Tuning a nanobody against a DUF2007 protein

The target was a DUF2007 domain-containing protein from Christensenella, possibly a single domain of it: MIPCRRQEILKTPSVQKFSEVKNFLASKQILCDYSIDYRCHTGKCGEMRHLYVRDADYTRACEALRVILGAG

The starting nanobody, numbered sequentially along the chain, was: QVQLVESGGGLVQAGGSLTLSCVASGRTDDIYSMGWFRQAPGKEREFVAAINWRSGTTNYADSVKGRFTISRDDAKNTVYLQMNSLKPEETAVYYCAANLNKNLPTIALFYDYWGQGTQVTVSS

Modelled complex:
């Protein structure tokens, strides 16, 4: 069985950033998958959201994000 | 989380030099790269420089290449921005930022943690 291959395109604690990037990639017809890590540090707990694209889509996704977000 | 504190800003004459510092504390093992951004009054925040926390690989905005150098001191969780040959148009608030993502080091969206900023003023 060939392992499912995906690449992380975004890791963020921000629900707003996660939703915006996920929706944008979906609008470009780039299939996204995600996971949520629940982490506690010194009594404070938070969520870390991970957004993935397929390996084949990674370069296209990066280019799309660079165009919409601008370049420095 | 991660806390960032900038220092080293001030007033300098055109052609002069300054070194900015940024100390990171808290959950710093999540940091992939550190960057500097700047914002002049009435303008959008723009990328200046970034350094990969482990490899030391650097990225610079075209406008500062050859004049600015970003570096790190791993023992102190500190990043420096050496700014040489400063121009009046580089007057801005300079922000240190931490990026948890391995990609797109020039895009502010990917930086989740930001300092309060330090003012740099370059007089003509």
């Amino acid at each position: 069985m060939i392992p499912c291959r995906r690449q992380e395109i975004l890791k963020t604690p921000s629900v707003q950033k996660f939703s915006e990037v996920k929706n944008f990639l979906a609008s470009k017809q780039i299939l996204c998958d995600y996971s949520i890590d629940y982490r506690c540090h010194t009594g404070k707990c938070g969520e870390m959201r991970h957004l993935y694209v397929r390996d084949a889509d990674y370069t296209r996704a990066c280019e799309a994000l660079r165009v919409i977000l601008g370049a420095g | 989380q991660v806390q960032l504190v900038e220092s080293g800003g001030g007033l300098v004459q055109a052609g002069g030099s300054l070194t900015l510092s940024c100390v990171a504390s808290g959950r710093t093992d999540d940091i992939y790269s550190m960057g500097w951004f700047r914002q002049a009054p009435g303008k959008e925040r723009e990328f200046v420089a970034a350094i990969n926390w482990r490899s030391g690989t650097t990225n610079y905005a075209d406008s500062v290449k050859g004049r600015f150098t970003i570096s790190r001191d791993d023992a102190k969780n500190t990043v420096y921005l050496q700014m040489n040959s400063l121009k009046p148009e580089e007057t801005a608030v300079y922000y240190c930022a931490a990026n948890l993502n391995k990609n797109l080091p020039t895009i502010a969206l990917f930086y989740d943690y930001w300092g309060q900023g330090t003012q740099v003023t370059v007089s003509s």

Structures and outcomes alike were computed rather than measured, with each swap judged by how a prediction model rated the interface.

The first candidate, Y111D in the nanobody's CDR3 loop, was a poorer predicted binder than the start. It traded a large aromatic side chain for a small acidic one. Neither version settled reliably on the target, so there were no dependable contacts to explain the difference, and the starting sequence remained the working design.

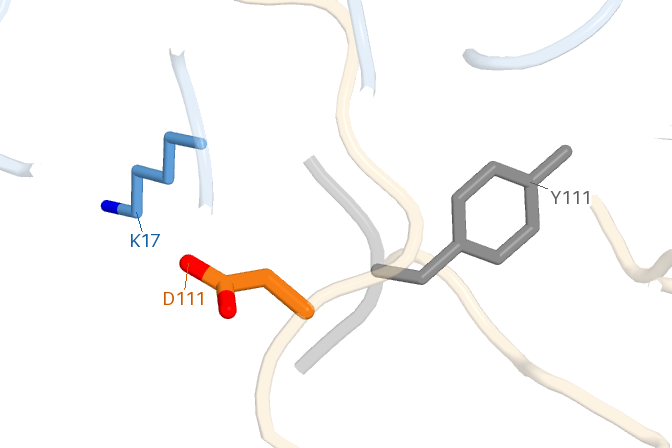
Y111D near target Lys17, with the old binder laid onto the new pose; in the close-ups the old side chain is gray, the new one orange and the target's residues blue. In every panel, a dashed line is a polar contact in that particular model; the description keeps to bonds found in a majority of the models.

L104F, also in CDR3, was predicted to be advantageous. With leucine here the model had been unable to place the nanobody with confidence, whereas Phe104 lay against the target's Cys62, Leu65 and Arg66. These residues sit together on a helix, and a broad, flat ring suits their mix of nonpolar side chains and arginine's hydrocarbon stem. The ring plausibly gave the loop an anchor, and this candidate became the working design.

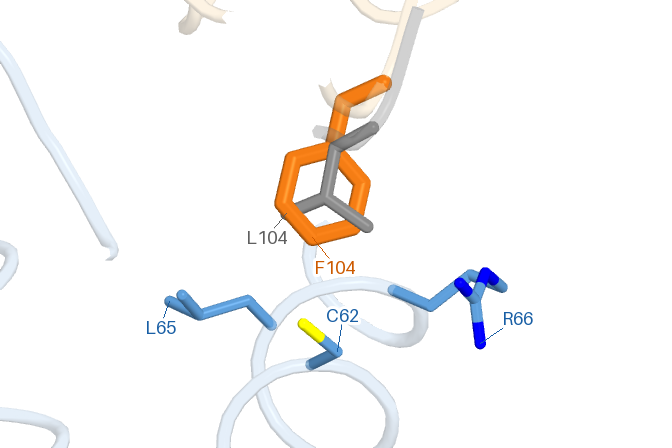
L104F beside target Cys62, Leu65 and Arg66.

Next came Y111E, which was far inferior by the score. In the working design, Tyr111 made a backbone hydrogen bond to target Lys17, and with glutamate the pose became uncertain. Glutamate has the same backbone groups, so that bond alone did not explain the loss. Both acids had now fared badly here despite the nearby lysine, and the tyrosine stayed.

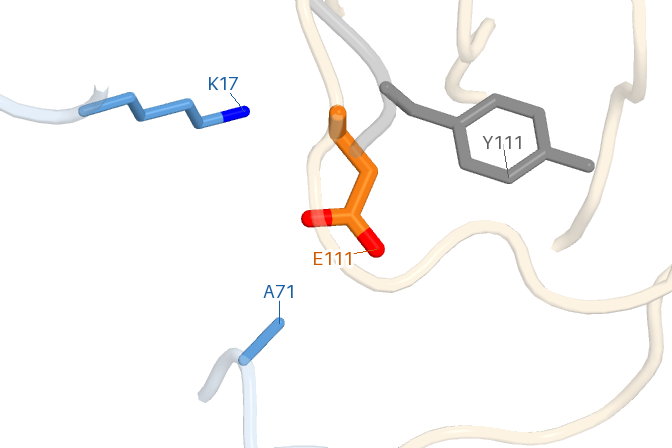
Y111E with target Lys17 and Ala71.

One position along, D112S gave a poorer predicted binder. The nanobody's Asp112 had hydrogen-bonded to target Thr12, rested against Thr12 and Pro13, and formed a salt bridge with Lys17. Serine can form hydrogen bonds, but it is shorter and has no charge to pair with a lysine. That may be why the complex lost its well-defined arrangement, and the swap was dropped.

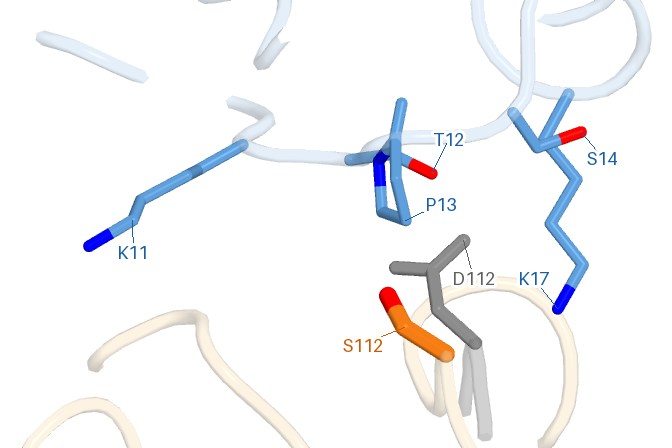
D112S with target Lys11, Thr12, Pro13, Ser14 and Lys17.

N101S was likewise predicted to be damaging. Asn101, in CDR3, had touched target Leu10 and made a hydrogen bond to the backbone of Lys11, both on a strand. An asparagine amide is a good partner for exposed backbone groups, and serine's shorter hydroxyl may have been unable to reach them. No reliable pose emerged, so the working design kept its asparagine.

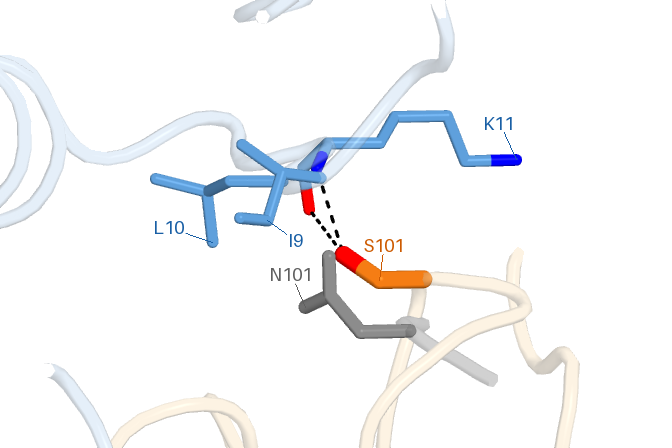
N101S beside target Ile9, Leu10 and Lys11.

T57S, in CDR2, was predicted to be tolerated, with essentially no change. Neither threonine nor serine made a lasting contact with the target, so removing a methyl group here had little to disturb. The swap was not carried forward.

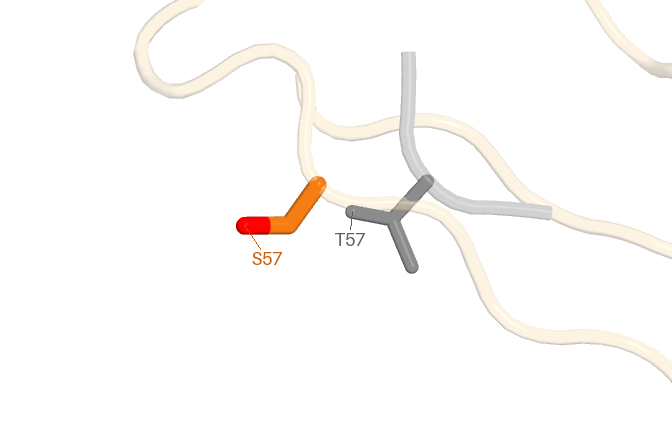
T57S, with no target residue close enough to be drawn.

The next candidate combined R27K in CDR1 with L109D and D112T in CDR3, and it was a much poorer predicted binder. Beforehand, the nanobody's Arg27 had sat near the like-charged target Arg39, Leu109 had leaned on Lys17 and bonded to it through the backbone, and Asp112 had engaged Thr12, Pro13 and Lys17. Afterwards the model could not settle on a complex. Losing the acid at 112 echoed the serine result, but replacing the nonpolar residue at 109 with a charged one could also have hurt. The blame could not be divided, and none of these swaps was kept.

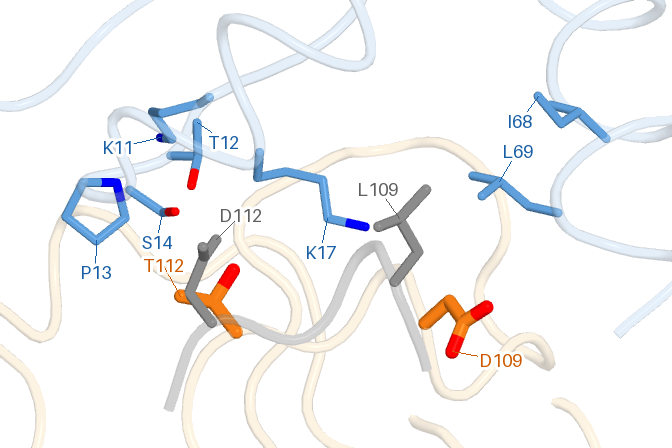
D112T and L109D with target residues including Thr12, Pro13, Lys17 and Leu69.

L109Y produced a much better predicted binder. Leucine's contacts had been limited to target Lys17. Tyr109 kept both the backbone hydrogen bond and the packing there, while also reaching Val21 and Leu69 and forming a hydrogen bond to Glu20. Lys17 and Val21 lie on one helix and Leu69 on another, so the ring seemed to fill a largely nonpolar space between them that leucine had left open. This became the working design.

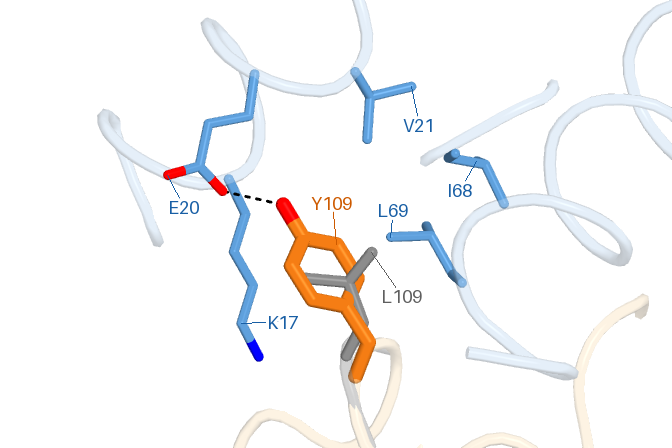
L109Y among target Lys17, Glu20, Val21, Ile68 and Leu69.

With K102R the score was about level. Lys102, in CDR3, had only grazed target Gln7 and Tyr58, and arginine added a similarly faint brush with Glu8. One long, positive side chain appeared to serve as well as another at this edge of the interface, and the lysine stayed.

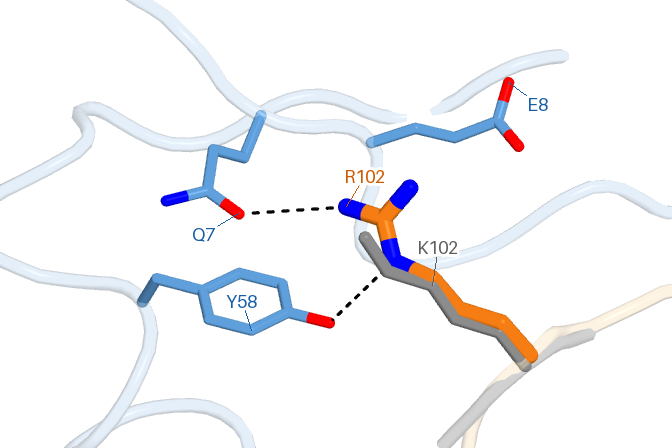
K102R near target Gln7, Glu8 and Tyr58.

N99S, T106D and Y109F, made together in CDR3, were superior by the score. Position 99 had no persistent target contact before or after. Thr106 had none either, but Asp106 formed a salt bridge with target Arg66. Phe109 gave up the hydrogen bond to Glu20 while keeping the backbone bond to Lys17 and the packing against Lys17, Val21 and Leu69.

Elsewhere, the nanobody's Leu100 lost touch with target Pro13, Asn101 with Leu10, and Phe110 with Leu65. The new charge pair was an appealing explanation for the gain, though no swap was tested alone to establish it. The tyrosine hydroxyl at least appeared dispensable in this setting. All three swaps entered the working design.

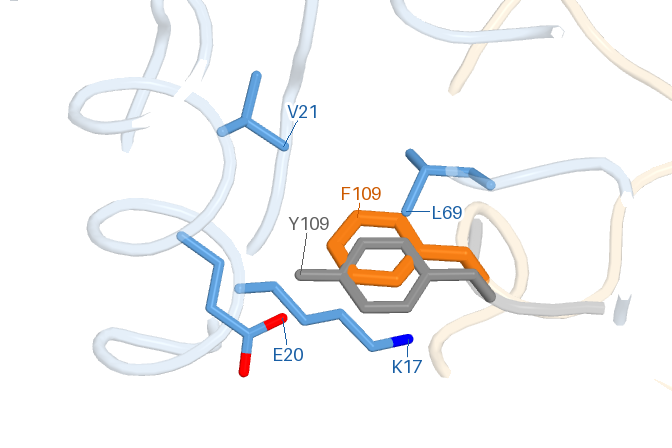
Y109F with target Lys17, Glu20, Val21 and Leu69.

D112F was predicted to be severely damaging. The phenylalanine spread across target Leu10, Thr12, Pro13 and Lys17, but it could not reproduce aspartate's hydrogen bond to Thr12 or salt bridge with Lys17. The neighboring Tyr111 also lost its backbone bond to Lys17. A new salt bridge from the nanobody's Asp30 to target Lys11 and renewed contact between Asn101 and Leu10 did not make up for this. Taken with the serine result, this suggested that the site favored a negative charge over extra packing, and Asp112 was retained.

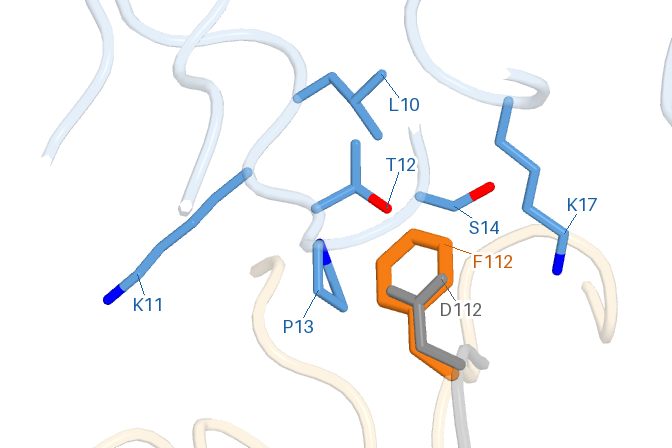
D112F with target Leu10, Lys11, Thr12, Pro13, Ser14 and Lys17.

Y111W also gave a far poorer predicted binder. Tryptophan lay against target Ile68 instead of making tyrosine's backbone bond to Lys17, and the nanobody shifted on the target. In CDR1, Asp30 lost its salt bridge with target Arg39, and Arg27 moved away from that residue too. Since two acids and now a larger aromatic had all done worse, tyrosine may have been supporting the loop's shape, although its target contact did not show how. It remained in place.

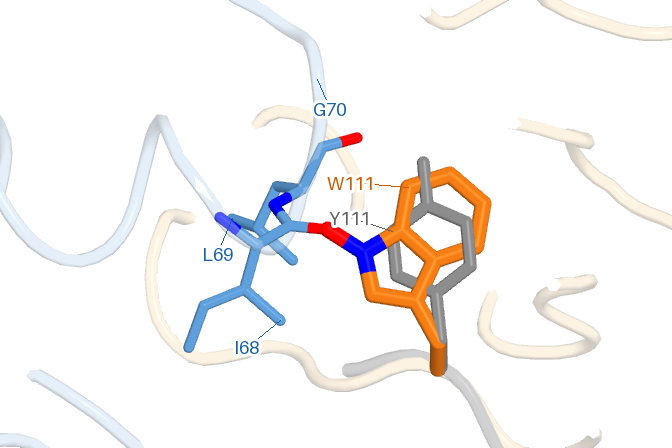
Y111W near target Ile68, Leu69 and Gly70, with the old binder laid onto the new pose.

A candidate carrying K102P, D106T and F109I was markedly inferior by the score. Pro102 lost lysine's light contacts with target Gln7 and Tyr58, and Thr106 could not replace the salt bridge to Arg66. Ile109 held on to Lys17 through packing and its backbone bond but no longer reached Val21 or Leu69, and the adjacent Phe110 came away from Leu69 as well. Proline might also have constrained the loop. With several possible causes, the result could not be assigned to any one swap, and the set was discarded.

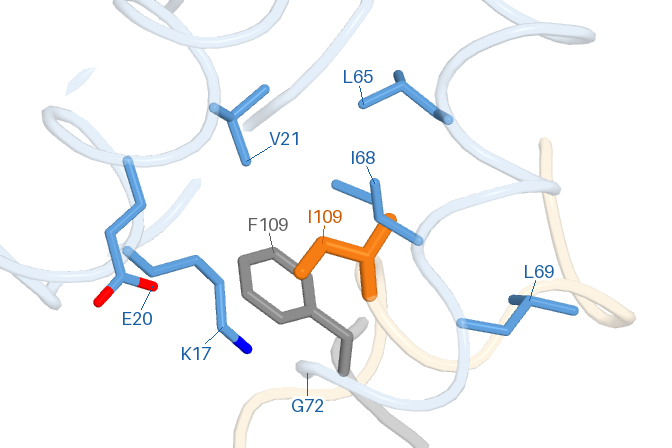
F109I with target residues including Lys17, Val21, Leu65 and Leu69.

F109S on its own was predicted to be highly damaging. Serine preserved the backbone bond to target Lys17 and still touched Leu69, but the ring's packing on Lys17 and Val21 vanished. The nanobody's Ile107 also lost contact with target Gly70, while Asn101 regained Leu10. The backbone bond was apparently insufficient without a side chain to fill the space beside it, so phenylalanine stayed.

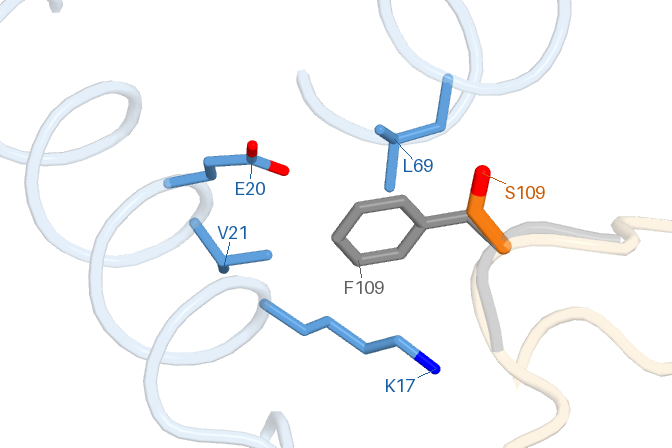
F109S among target Lys17, Glu20, Val21 and Leu69.

Tested alone, F109I was again a far poorer predicted binder. Isoleucine kept the contacts with target Lys17 but touched Ile68 in place of Val21 and Leu69, and the pose moved. The nanobody's Leu100 left Lys11, and Ile107 left Leu69 and Gly70. New contacts from Glu44 to target Leu69, Asn101 to Leu10 and Phe110 to Leu65 did not compensate, and the swap was rejected. Nonpolar character alone seemed inadequate at 109: of the modelled side chains, only the aromatic rings had reached Val21, which leucine, serine and isoleucine all missed.

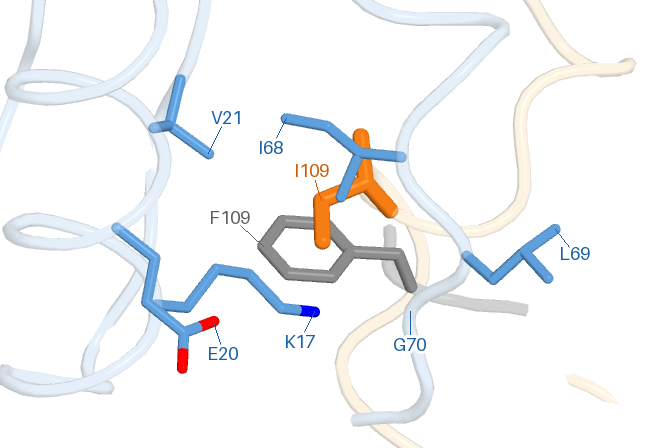
F109I with target Lys17, Glu20, Val21, Ile68, Leu69 and Gly70.

In CDR1, R27Y was predicted to be tolerated, leaving the score roughly where it was. Arg27 had rested on target His41 while sitting close to the positive Arg39. Tyrosine kept the histidine contact and removed the like-charge pairing, and the nanobody's Asp30 gained packing and a salt bridge with target Lys11. The contacts looked more favorable and did not explain the flat result. The working design kept its arginine.

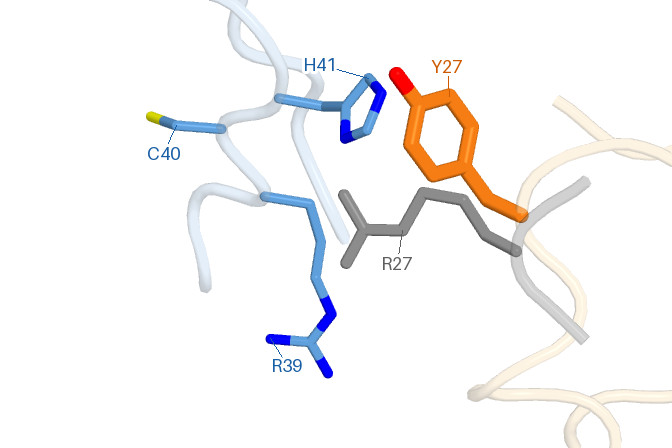
R27Y beside target Arg39, Cys40 and His41.

L100Y, in CDR3, was neither a better nor a poorer predicted binder to any clear degree. Leucine had packed against target Lys11 and Met48, and tyrosine did the same while extending to Pro13. There seemed to be room for a ring here but little reward for one, so the swap was not adopted.

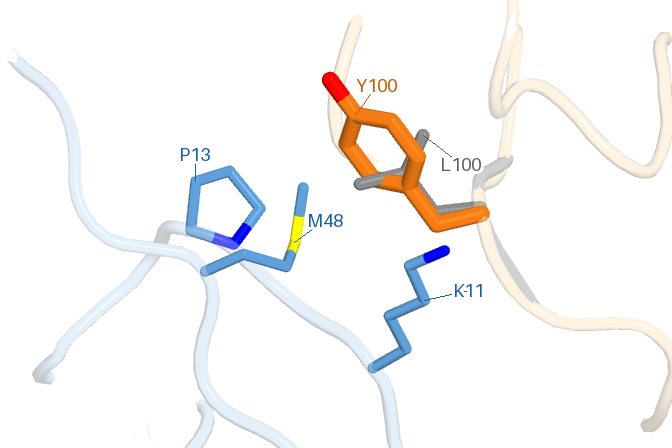
L100Y with target Lys11, Pro13 and Met48.

The best design overall was therefore the one carrying N99S, L104F, T106D and L109F, the last reached by way of tyrosine. It was a far better predicted binder than the start and had a confidently modelled interface.

Its sequence was: QVQLVESGGGLVQAGGSLTLSCVASGRTDDIYSMGWFRQAPGKEREFVAAINWRSGTTNYADSVKGRFTISRDDAKNTVYLQMNSLKPEETAVYYCAASLNKNFPDIAFFYDYWGQGTQVTVSS

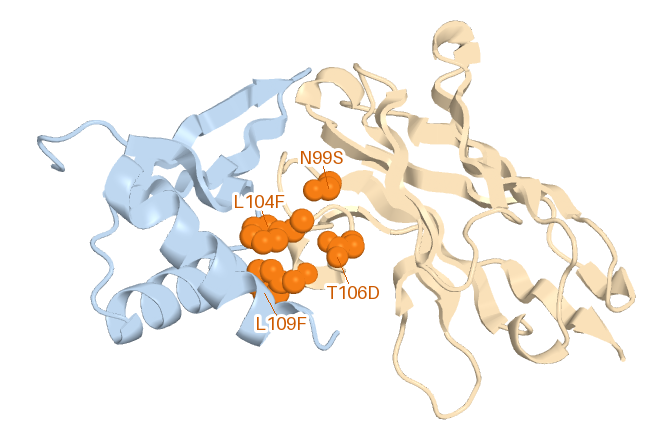
The whole final complex, with the target pale blue, the binder pale orange and the side chains that differ from the start as orange spheres.

For this target, the predictions favored an interface carried by CDR3, with aromatic rings against the helices: phenylalanine at 104 on target Cys62 and Arg66, and phenylalanine or tyrosine at 109 among Lys17, Val21 and Leu69. The nanobody's Ile107 and Phe110 added nonpolar packing around Leu69, though neither was varied. On the polar side, the predictions favored Asp112 facing target Thr12 and Lys17, and Asn101 bonding to the backbone of Lys11. Asp106 opposite Arg66 belonged to a favorable combination, without separate evidence of its worth. Untested hydrogen bonding from Asn103 to target Tyr58 and a salt bridge from Asp30 to Arg39 rounded out the polar contacts.

The swaps tried singly at binder positions 27, 57, 100 and 102 made little difference. The predictions argued against a small or branched aliphatic side chain at 109, removing the charge at 112, shortening Asn101, and replacing Tyr111 with an acid or tryptophan.